# Editing a nanobody against the thioesterase YigI

The starting design is a 113-residue nanobody (VHH) that sits across a helix, neighbouring strands and acidic loops of YigI, a bacterial medium/long-chain acyl-CoA thioesterase. All structures and binding effects here are computed rather than measured, and may be mistaken.

Target sequence: MNPPQTLPPYAHLLGCTIERTPDGVPELILPFADDVIGRPGFLHGGAIAGLLEVAAIAMLAHGLEEEGGGRIKPVTVTVDFMRGGRDHTTRAAARIVRLGRRIANVEAIAWQDDRDRPIAAARMTYRISRPEPVLSE

Starting nanobody: EVQLVESGGGVVQPGGSLRLSCVASRIISGISSIAWYRQTPGNQRDWLATITRRGSTKYADSVKGRFTVSRDNAKNTVYLQMNSLRPEDTALYYCRDVHRGYWGQGTLVTVSS

Modelled complex:
């Protein structure tokens, strides 16, 4: 993602928006809409998985920006669907488990009414391509 | 598995100073932006300051000029120097690992005459 502040086109297709905490942590918001329905009254699993991926990339881009940026390419994404998403707004957020020079591990959750009872969780491995290093430490 | 432990809280008179410490146990990744928050009973946690791994800082307007955040990466420690303390600074102070989402247990600061 280069520049890292814009949401990818797929996030726009999903209808996602982004909120940030004062310390810059992104939270993704997906309104319920006909275009994201699976079975009647429930979100499609693909929409939830897409939301989780967007949240993970946004969080990793945030962490990379503090280190001079970098391109993010997915290697592995695993999604656990825990409960059906109802016809409510869905939120997603992520945390960086590890950020190495070339590999990052990120975890994300999606929830509706209660962040402590997520509807889905995901674990990701990303490859990072960093710009030429300028060590100023 | 990362633990954050705050220390340095206590009772101080108005106009006084305190230095809080946030010690991280072993760091597994190369990123650690640390933020300080505070909370009074019945209220949400208020963000105060953030310091990135490389030392860039940001402050909430309510504490700018009075509070300074700093870090010692060799000791895995972040400090919050609080000067010119006021009774409204009385709160439970937390540090947070911004990227991993971990909170410390908090340290109590009481500013009273």
């Amino acid at each position: 993602m280069n520049p890292p502040q814009t949401l990818p086109p797929y996030a726009h297709l999903l209808g996602c928006t982004i909120e940030r905490t004062p310390d810059g942590v992104p939270e993704l918001i997906l309104p319920f809409a006909d275009d994201v329905i699976g079975r009647p009254g429930f979100l499609h699993g693909g929409a939830i998985a897409g939301l989780l991926e967007v949240a993970a990339i946004a969080m990793l881009a945030h962490g990379l920006e503090e280190e001079g940026g970098g391109r993010i390419k997915p290697v592995t994404v695993t999604v656990d669907f825990m409960r059906g998403g109802r016809d409510h707004t869905t939120r997603a957020a992520a945390r960086i488990v590890r950020l190495g020079r070339r590999i990052a591990n990120v975890e994300a959750i999606a929830w509706q009414d209660d962040r402590d009872r997520p509807i889905a969780a995901a674990r990701m491995t990303y490859r990072i391509s960093r710009p030429e290093p300028v060590l100023s430490e | 598995e990362v633990q954050l432990v705050e220390s340095g809280g206590g009772v101080v008179q108005p106009g006084g100073s305190l230095r809080l410490s946030c010690v991280a146990s072993r760091i597994i990744s190369g990123i650690s932006s640390i933020a300080w928050y505070r909370q009074t009973p019945g209220n949400q946690r208020d963000w105060l300051a953030t310091i990135t791994r490389r030392g860039s800082t940001k402050y909430a307007d309510s504490v700018k000029g009075r509070f300074t955040v700093s870090r010692d990466n060799a000791k895995n420690t972040v400090y919050l120097q609080m000067n010119s303390l006021r009774p409204e600074d009385t709160a439970l102070y937390y540090c947070r690992d911004v990227h991993r989402g971990y909170w410390g247990q908090g340290t109590l600061v009481t500013v009273s005459s």

Numbering is sequential along each chain and follows no antibody scheme. Framework W47 rests on target P22, and Y37 hydrogen-bonds to target D23. In CDR1 and CDR2, S33 hydrogen-bonds to target E66, T52 lies against it, and R53 forms a salt bridge with target E67. In CDR3, V98 meets target D23 and Y102 hydrogen-bonds to target R95. Binder H99 nestles against target M59, G63 and I96, hydrogen-bonds to E66 and pairs backbones with I96.

## S29A

Versus the starting design, the S29A variant is probably the stronger binder. The CDR1 serine only grazes target L99, and alanine makes no lasting contact. Binder R100 gains a hydrogen bond to the backbone of target V97, so the benefit may come indirectly from how the loops settle. This variant becomes the current lead.

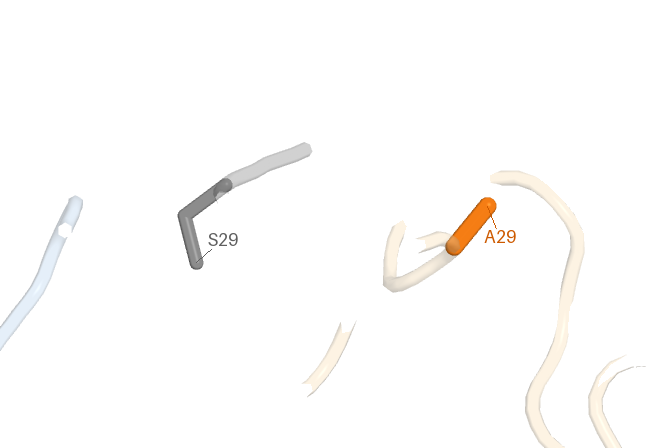
S29A, with the old binder overlaid on the new pose, the old side chain gray and the new orange; target residues, blue elsewhere, are too distant to be drawn. Throughout, dashed lines are the polar contacts of just the one model drawn; the text counts only contacts that most of the models share.

## T50S, R53Y, R54K and V98I

For T50S, R53Y, R54K and V98I, the predicted call is worse. In the lead, CDR2's R53 and R54 both engage target E67, while T50 and V98 brush target D23. The variant cannot be placed reliably, so its contacts are unknown. Tyrosine cannot keep the R53 salt bridge, which is one plausible cost. The lead stays.

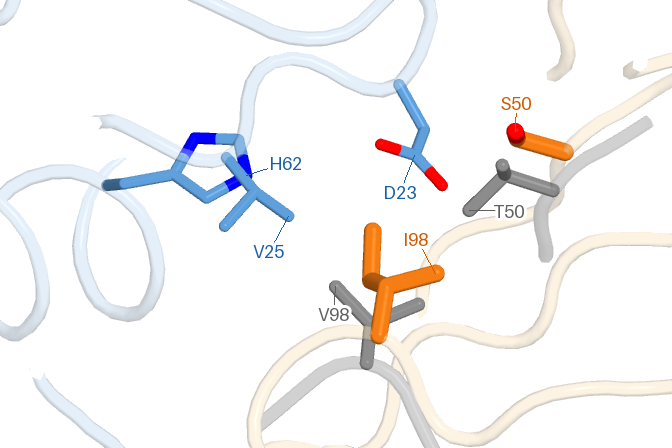
V98I and T50S, with target D23, V25 and H62.

## S33N and I34V

With S33N and I34V in CDR1, affinity for the target is predicted to increase. N33 gives up serine's hydrogen bond to target E66 and lightly touches target H62. Position 34 makes no stable contact either way.

CDR2 gains hydrogen bonds from T52 and the R53 backbone to target E66, and from R53 to the backbone of target G63, although R100 loses its bond to target V97. Releasing the glutamate from position 33 may let CDR2 grip it better. Both edits carry forward.

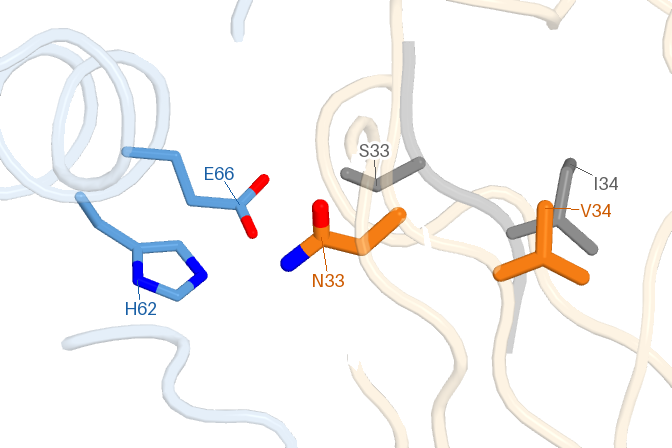
S33N and I34V, with target H62 and E66.

## R54F and S56T

Versus the current lead, the R54F and S56T variant is predicted to be the stronger binder. In CDR2, R54 makes backbone-mediated hydrogen bonds with target E66, whereas F54 lies against E66 and E67. T56 turns a glancing contact with E66 into a hydrogen bond, and binder R53 loses its backbone bond to that residue.

A ring can cover the nonpolar stems of glutamates while a hydroxyl binds a charged tip, which may explain the gain. Both edits are kept, and neither can take sole credit.

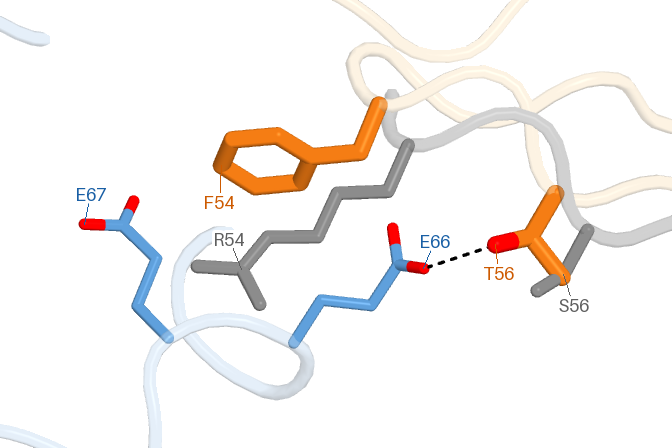
R54F and S56T, with target E66 and E67.

## T50G, R53E, T56I and V98I

For T50G, R53E, T56I and V98I, the predicted call is far worse. No dependable pose emerges. R53E puts a negative charge where the lead pairs with target E67, and T56I removes the hydroxyl that binds target E66. Both look unsuited to an acidic loop, but the other two edits, beside target D23, may also contribute. None is kept.

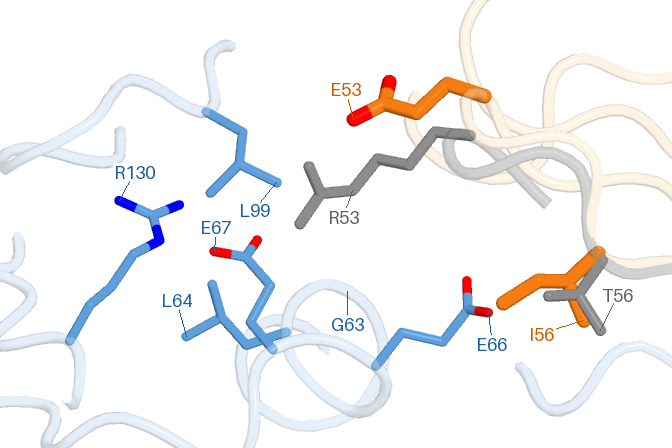
R53E and T56I overlaid on the earlier pose, with target G63, L64, E66, E67, L99 and R130.

## F54Q, T56I, R100K and Y102I

With F54Q, T56I, R100K and Y102I, affinity is expected to fall sharply. In CDR2, Q54 only skims the glutamates that phenylalanine covers, and I56 loses the hydrogen bond to target E66. The bonds from T52 to target E66 and R53 to target G63 also go. In CDR3, positions 100 and 102 both lose their hydrogen bonds to target R95. Loosening both loops at once probably explains the large drop, and the lead is unchanged.

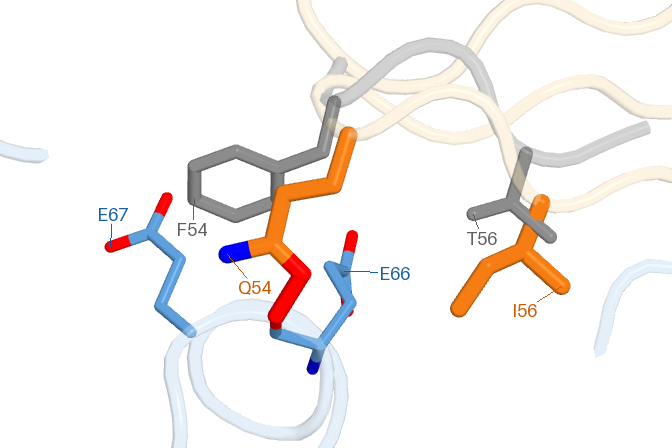
F54Q and T56I, with target E66 and E67.

## N33S

Versus the current lead, the N33S variant is predicted to be much the weaker binder. Serine recovers its hydrogen bond to target E66, and R100 its bond to target V97. However, binder T52 and T56 lose their bonds to E66, and R53 loses its bond to target G63.

This single edit shows that position 33 matters. Serine seems to compete with CDR2 for the same glutamate, so one direct bond costs a wider network. N33 stays.

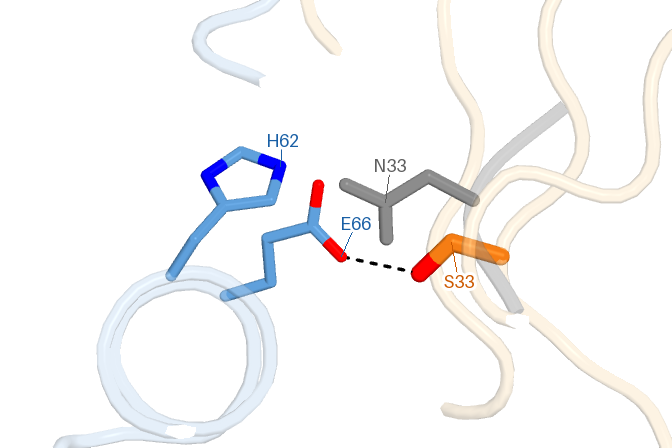
N33S, with target H62 and E66.

## N33S and F54R

For N33S with F54R, the predicted call is worse. S33 again takes up target E66, while the T52 bond to E66 and the R53 bond to target G63 disappear. R54 leans on target E67 alone, and binder H99 gains a hydrogen bond to E66. The drop is smaller than with N33S alone, so arginine may partly compensate when serine is present. Neither edit is kept.

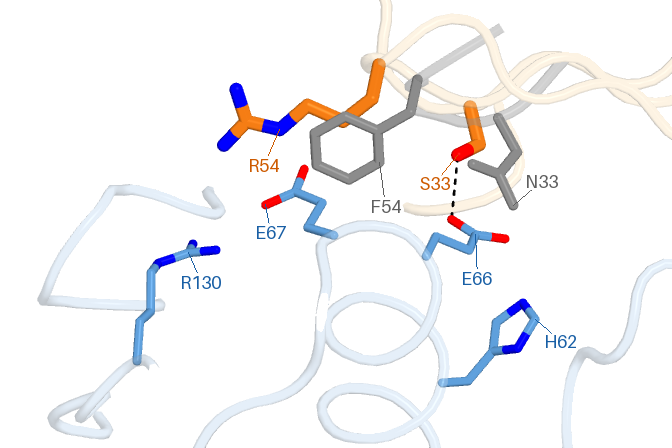
F54R and N33S, with target H62, E66, E67 and R130.

## R53D and R96F

With R53D and R96F, predicted affinity decreases steeply, and the binding position becomes uncertain. Aspartate would turn the salt bridge with target E67 into repulsion, while R96F removes a CDR3 positive charge near target D23. Either could hurt on this acidic surface. The lead keeps both arginines.

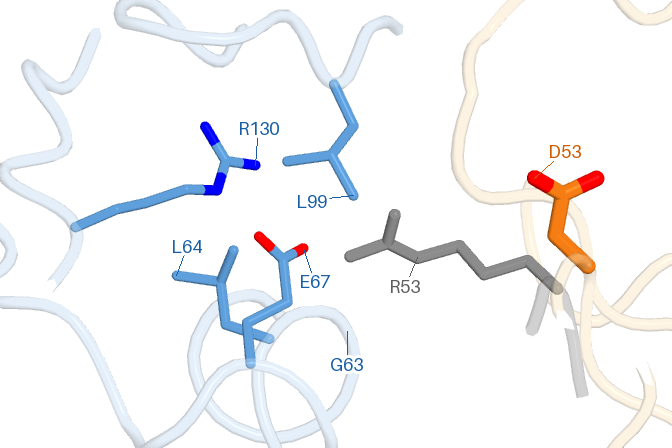
R53D overlaid on the earlier pose, with target G63, L64, E67, L99 and R130.

## I28A, A29G, I31L and T56S

Versus the current lead, the I28A, A29G, I31L and T56S variant is modelled as the stronger binder. None of the three new CDR1 residues holds a target contact, and the faint touch of I31 on target L99 is gone. S56 keeps threonine's hydrogen bond to target E66.

Elsewhere, binder R96 gains a salt bridge with target D23, and H99 loses contact with target M59. The contacts at the edited positions do not explain the gain. All four edits carry forward.

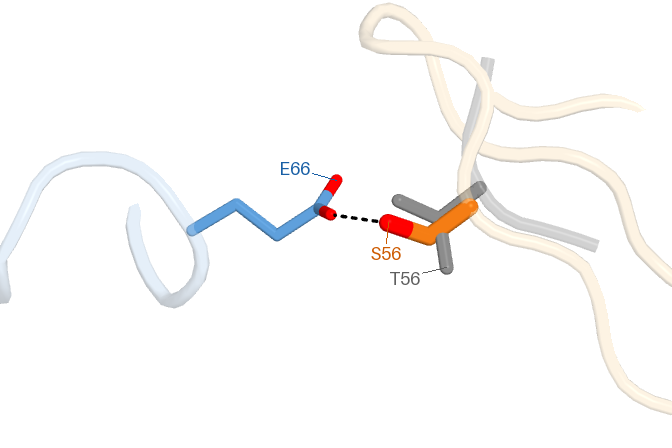
T56S, with target E66.

## A35F, F54Y, K58R and Y102G

For A35F, F54Y, K58R and Y102G, the predicted call is far worse. The variant finds no convincing placement. Binder A35 sits against target D23, where a phenyl ring may not fit, and Y102G removes a side chain near target R95. The milder CDR2 edits, at 54 by the target glutamates and 58 by target P22, cannot be judged separately. The lead stands.

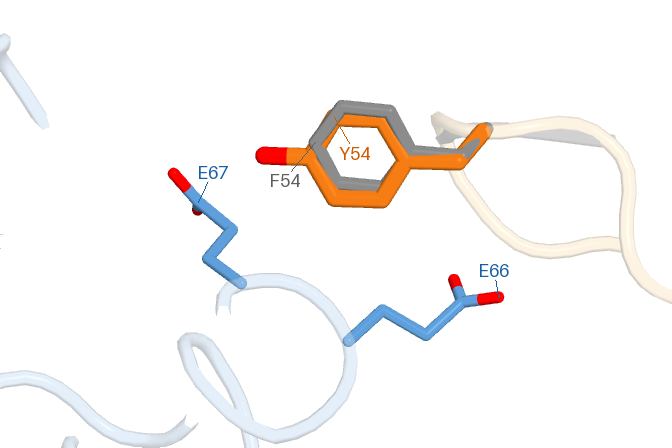
F54Y overlaid on the earlier pose, with target E66 and E67.

## A35R, H99W and R100I

With A35R, H99W and R100I, affinity is expected to drop greatly. In the lead, H99 fits against target G63 and I96, and the backbones of H99 and R100 bond to target I96 and R95. The variant's pose is too uncertain to read. Tryptophan may be too large for that space, and arginine may crowd position 35 despite complementing target D23 in charge. All three edits are dropped.

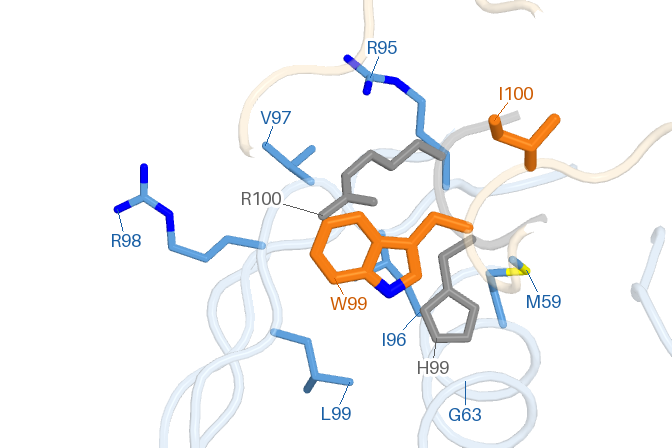
H99W and R100I, with target M59, G63, R95, I96, V97, R98 and L99.

## V98N, H99L and Y102D

Versus the current lead, the V98N, H99L and Y102D variant is predicted to bind more strongly. Where valine simply lies against target D23, N98 hydrogen-bonds to it and also contacts target V25. Binder L99 keeps histidine's contacts, including the backbone bond to target I96, and adds target M59, as suits a nonpolar side chain on a nonpolar patch. D102 turns a marginal contact with target R95 into a salt bridge.

Target D23 also changes partners, leaving binder A35, Y37 and R96 for W47 and T50. The three CDR3 edits carry forward together, their individual shares unknown.

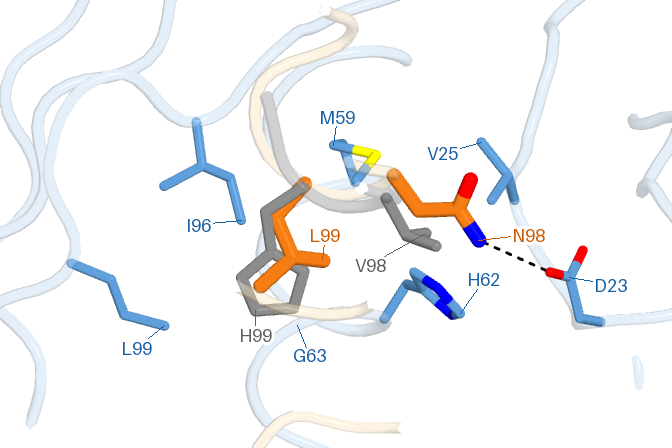
H99L and V98N, with target D23, V25, M59, H62, G63, I96 and L99.

## A28L, G30R, F54R and R100H

For A28L, G30R, F54R and R100H, the predicted call is far worse. The two CDR1 positions stay clear of the target. R54 still lies along target E66 and E67 and adds a backbone hydrogen bond to E66.

The visible losses are in CDR3. H100 keeps its backbone bond to target R95 but lacks arginine's bond to target V97, and the salt bridge from D102 to R95 breaks. These losses may account for the drop, though no edit is isolated. The lead is retained.

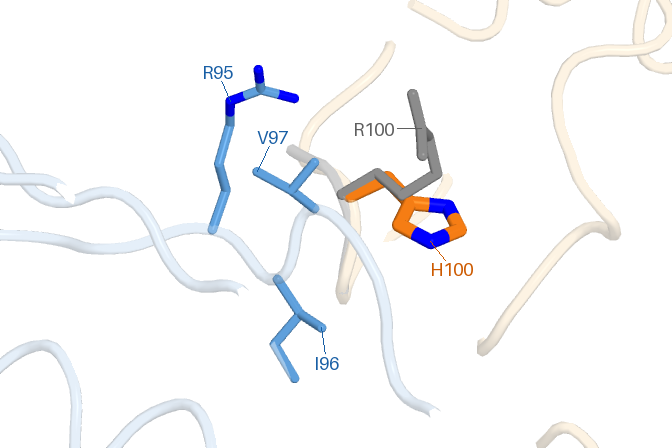
R100H, with target R95, I96 and V97.

## F54Y, S56N and K58N

With F54Y, S56N and K58N in CDR2, computed affinity decreases greatly. Y54 adds a hydrogen bond to target E67 and N56 still bonds to E66, but N58 loses lysine's bond to the backbone of target P22. Target D23 loses its bonds to binder W47 and T50, gaining others to Y37 and N98. Disturbing the hold on this target loop may outweigh the added bonds. None of the edits is kept.

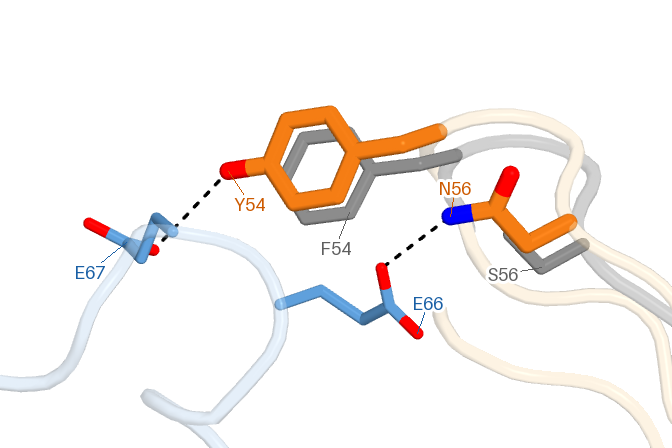
F54Y and S56N, with target E66 and E67.

## The resulting design

The best design overall is the lead formed by V98N, H99L and Y102D. Relative to the start, it also carries I28A, S29G, I31L, S33N, I34V and R54F, with position 56 back at serine. It is predicted to bind far better than the starting design, and its interface is modelled with confidence.

Final nanobody: EVQLVESGGGVVQPGGSLRLSCVASRIAGGLSNVAWYRQTPGNQRDWLATITRFGSTKYADSVKGRFTVSRDNAKNTVYLQMNSLRPEDTALYYCRDNLRGDWGQGTLVTVSS

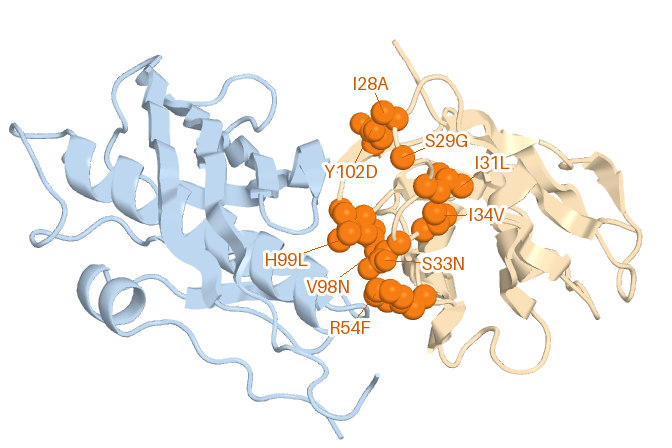
The whole final complex, with the target pale blue, the binder pale orange and side chains that differ from the start as orange spheres.

## What YigI wants from a binder

At target E66 and E67, the predictions favor a CDR2 with arginine at 53 for the salt bridge, phenylalanine at 54 for packing, and small hydroxyl side chains at 52 and 56. Asparagine at binder position 33 appears to leave E66 free for this network.

In CDR3, they favor leucine at 99 against target M59, G63 and I96, arginine at 100 reaching the backbone of target V97, and aspartate at 102 opposite target R95. The target's P22 and D23 are held by hydrogen-bond donors on the binder: W47, T50, K58 and N98.

The clearest thing to avoid is serine at binder position 33. The predictions also disfavor acids at 53, bulky residues at 35, isoleucine at 56, tryptophan at 99 and replacing R100 or K58, though these warnings all come from combined edits.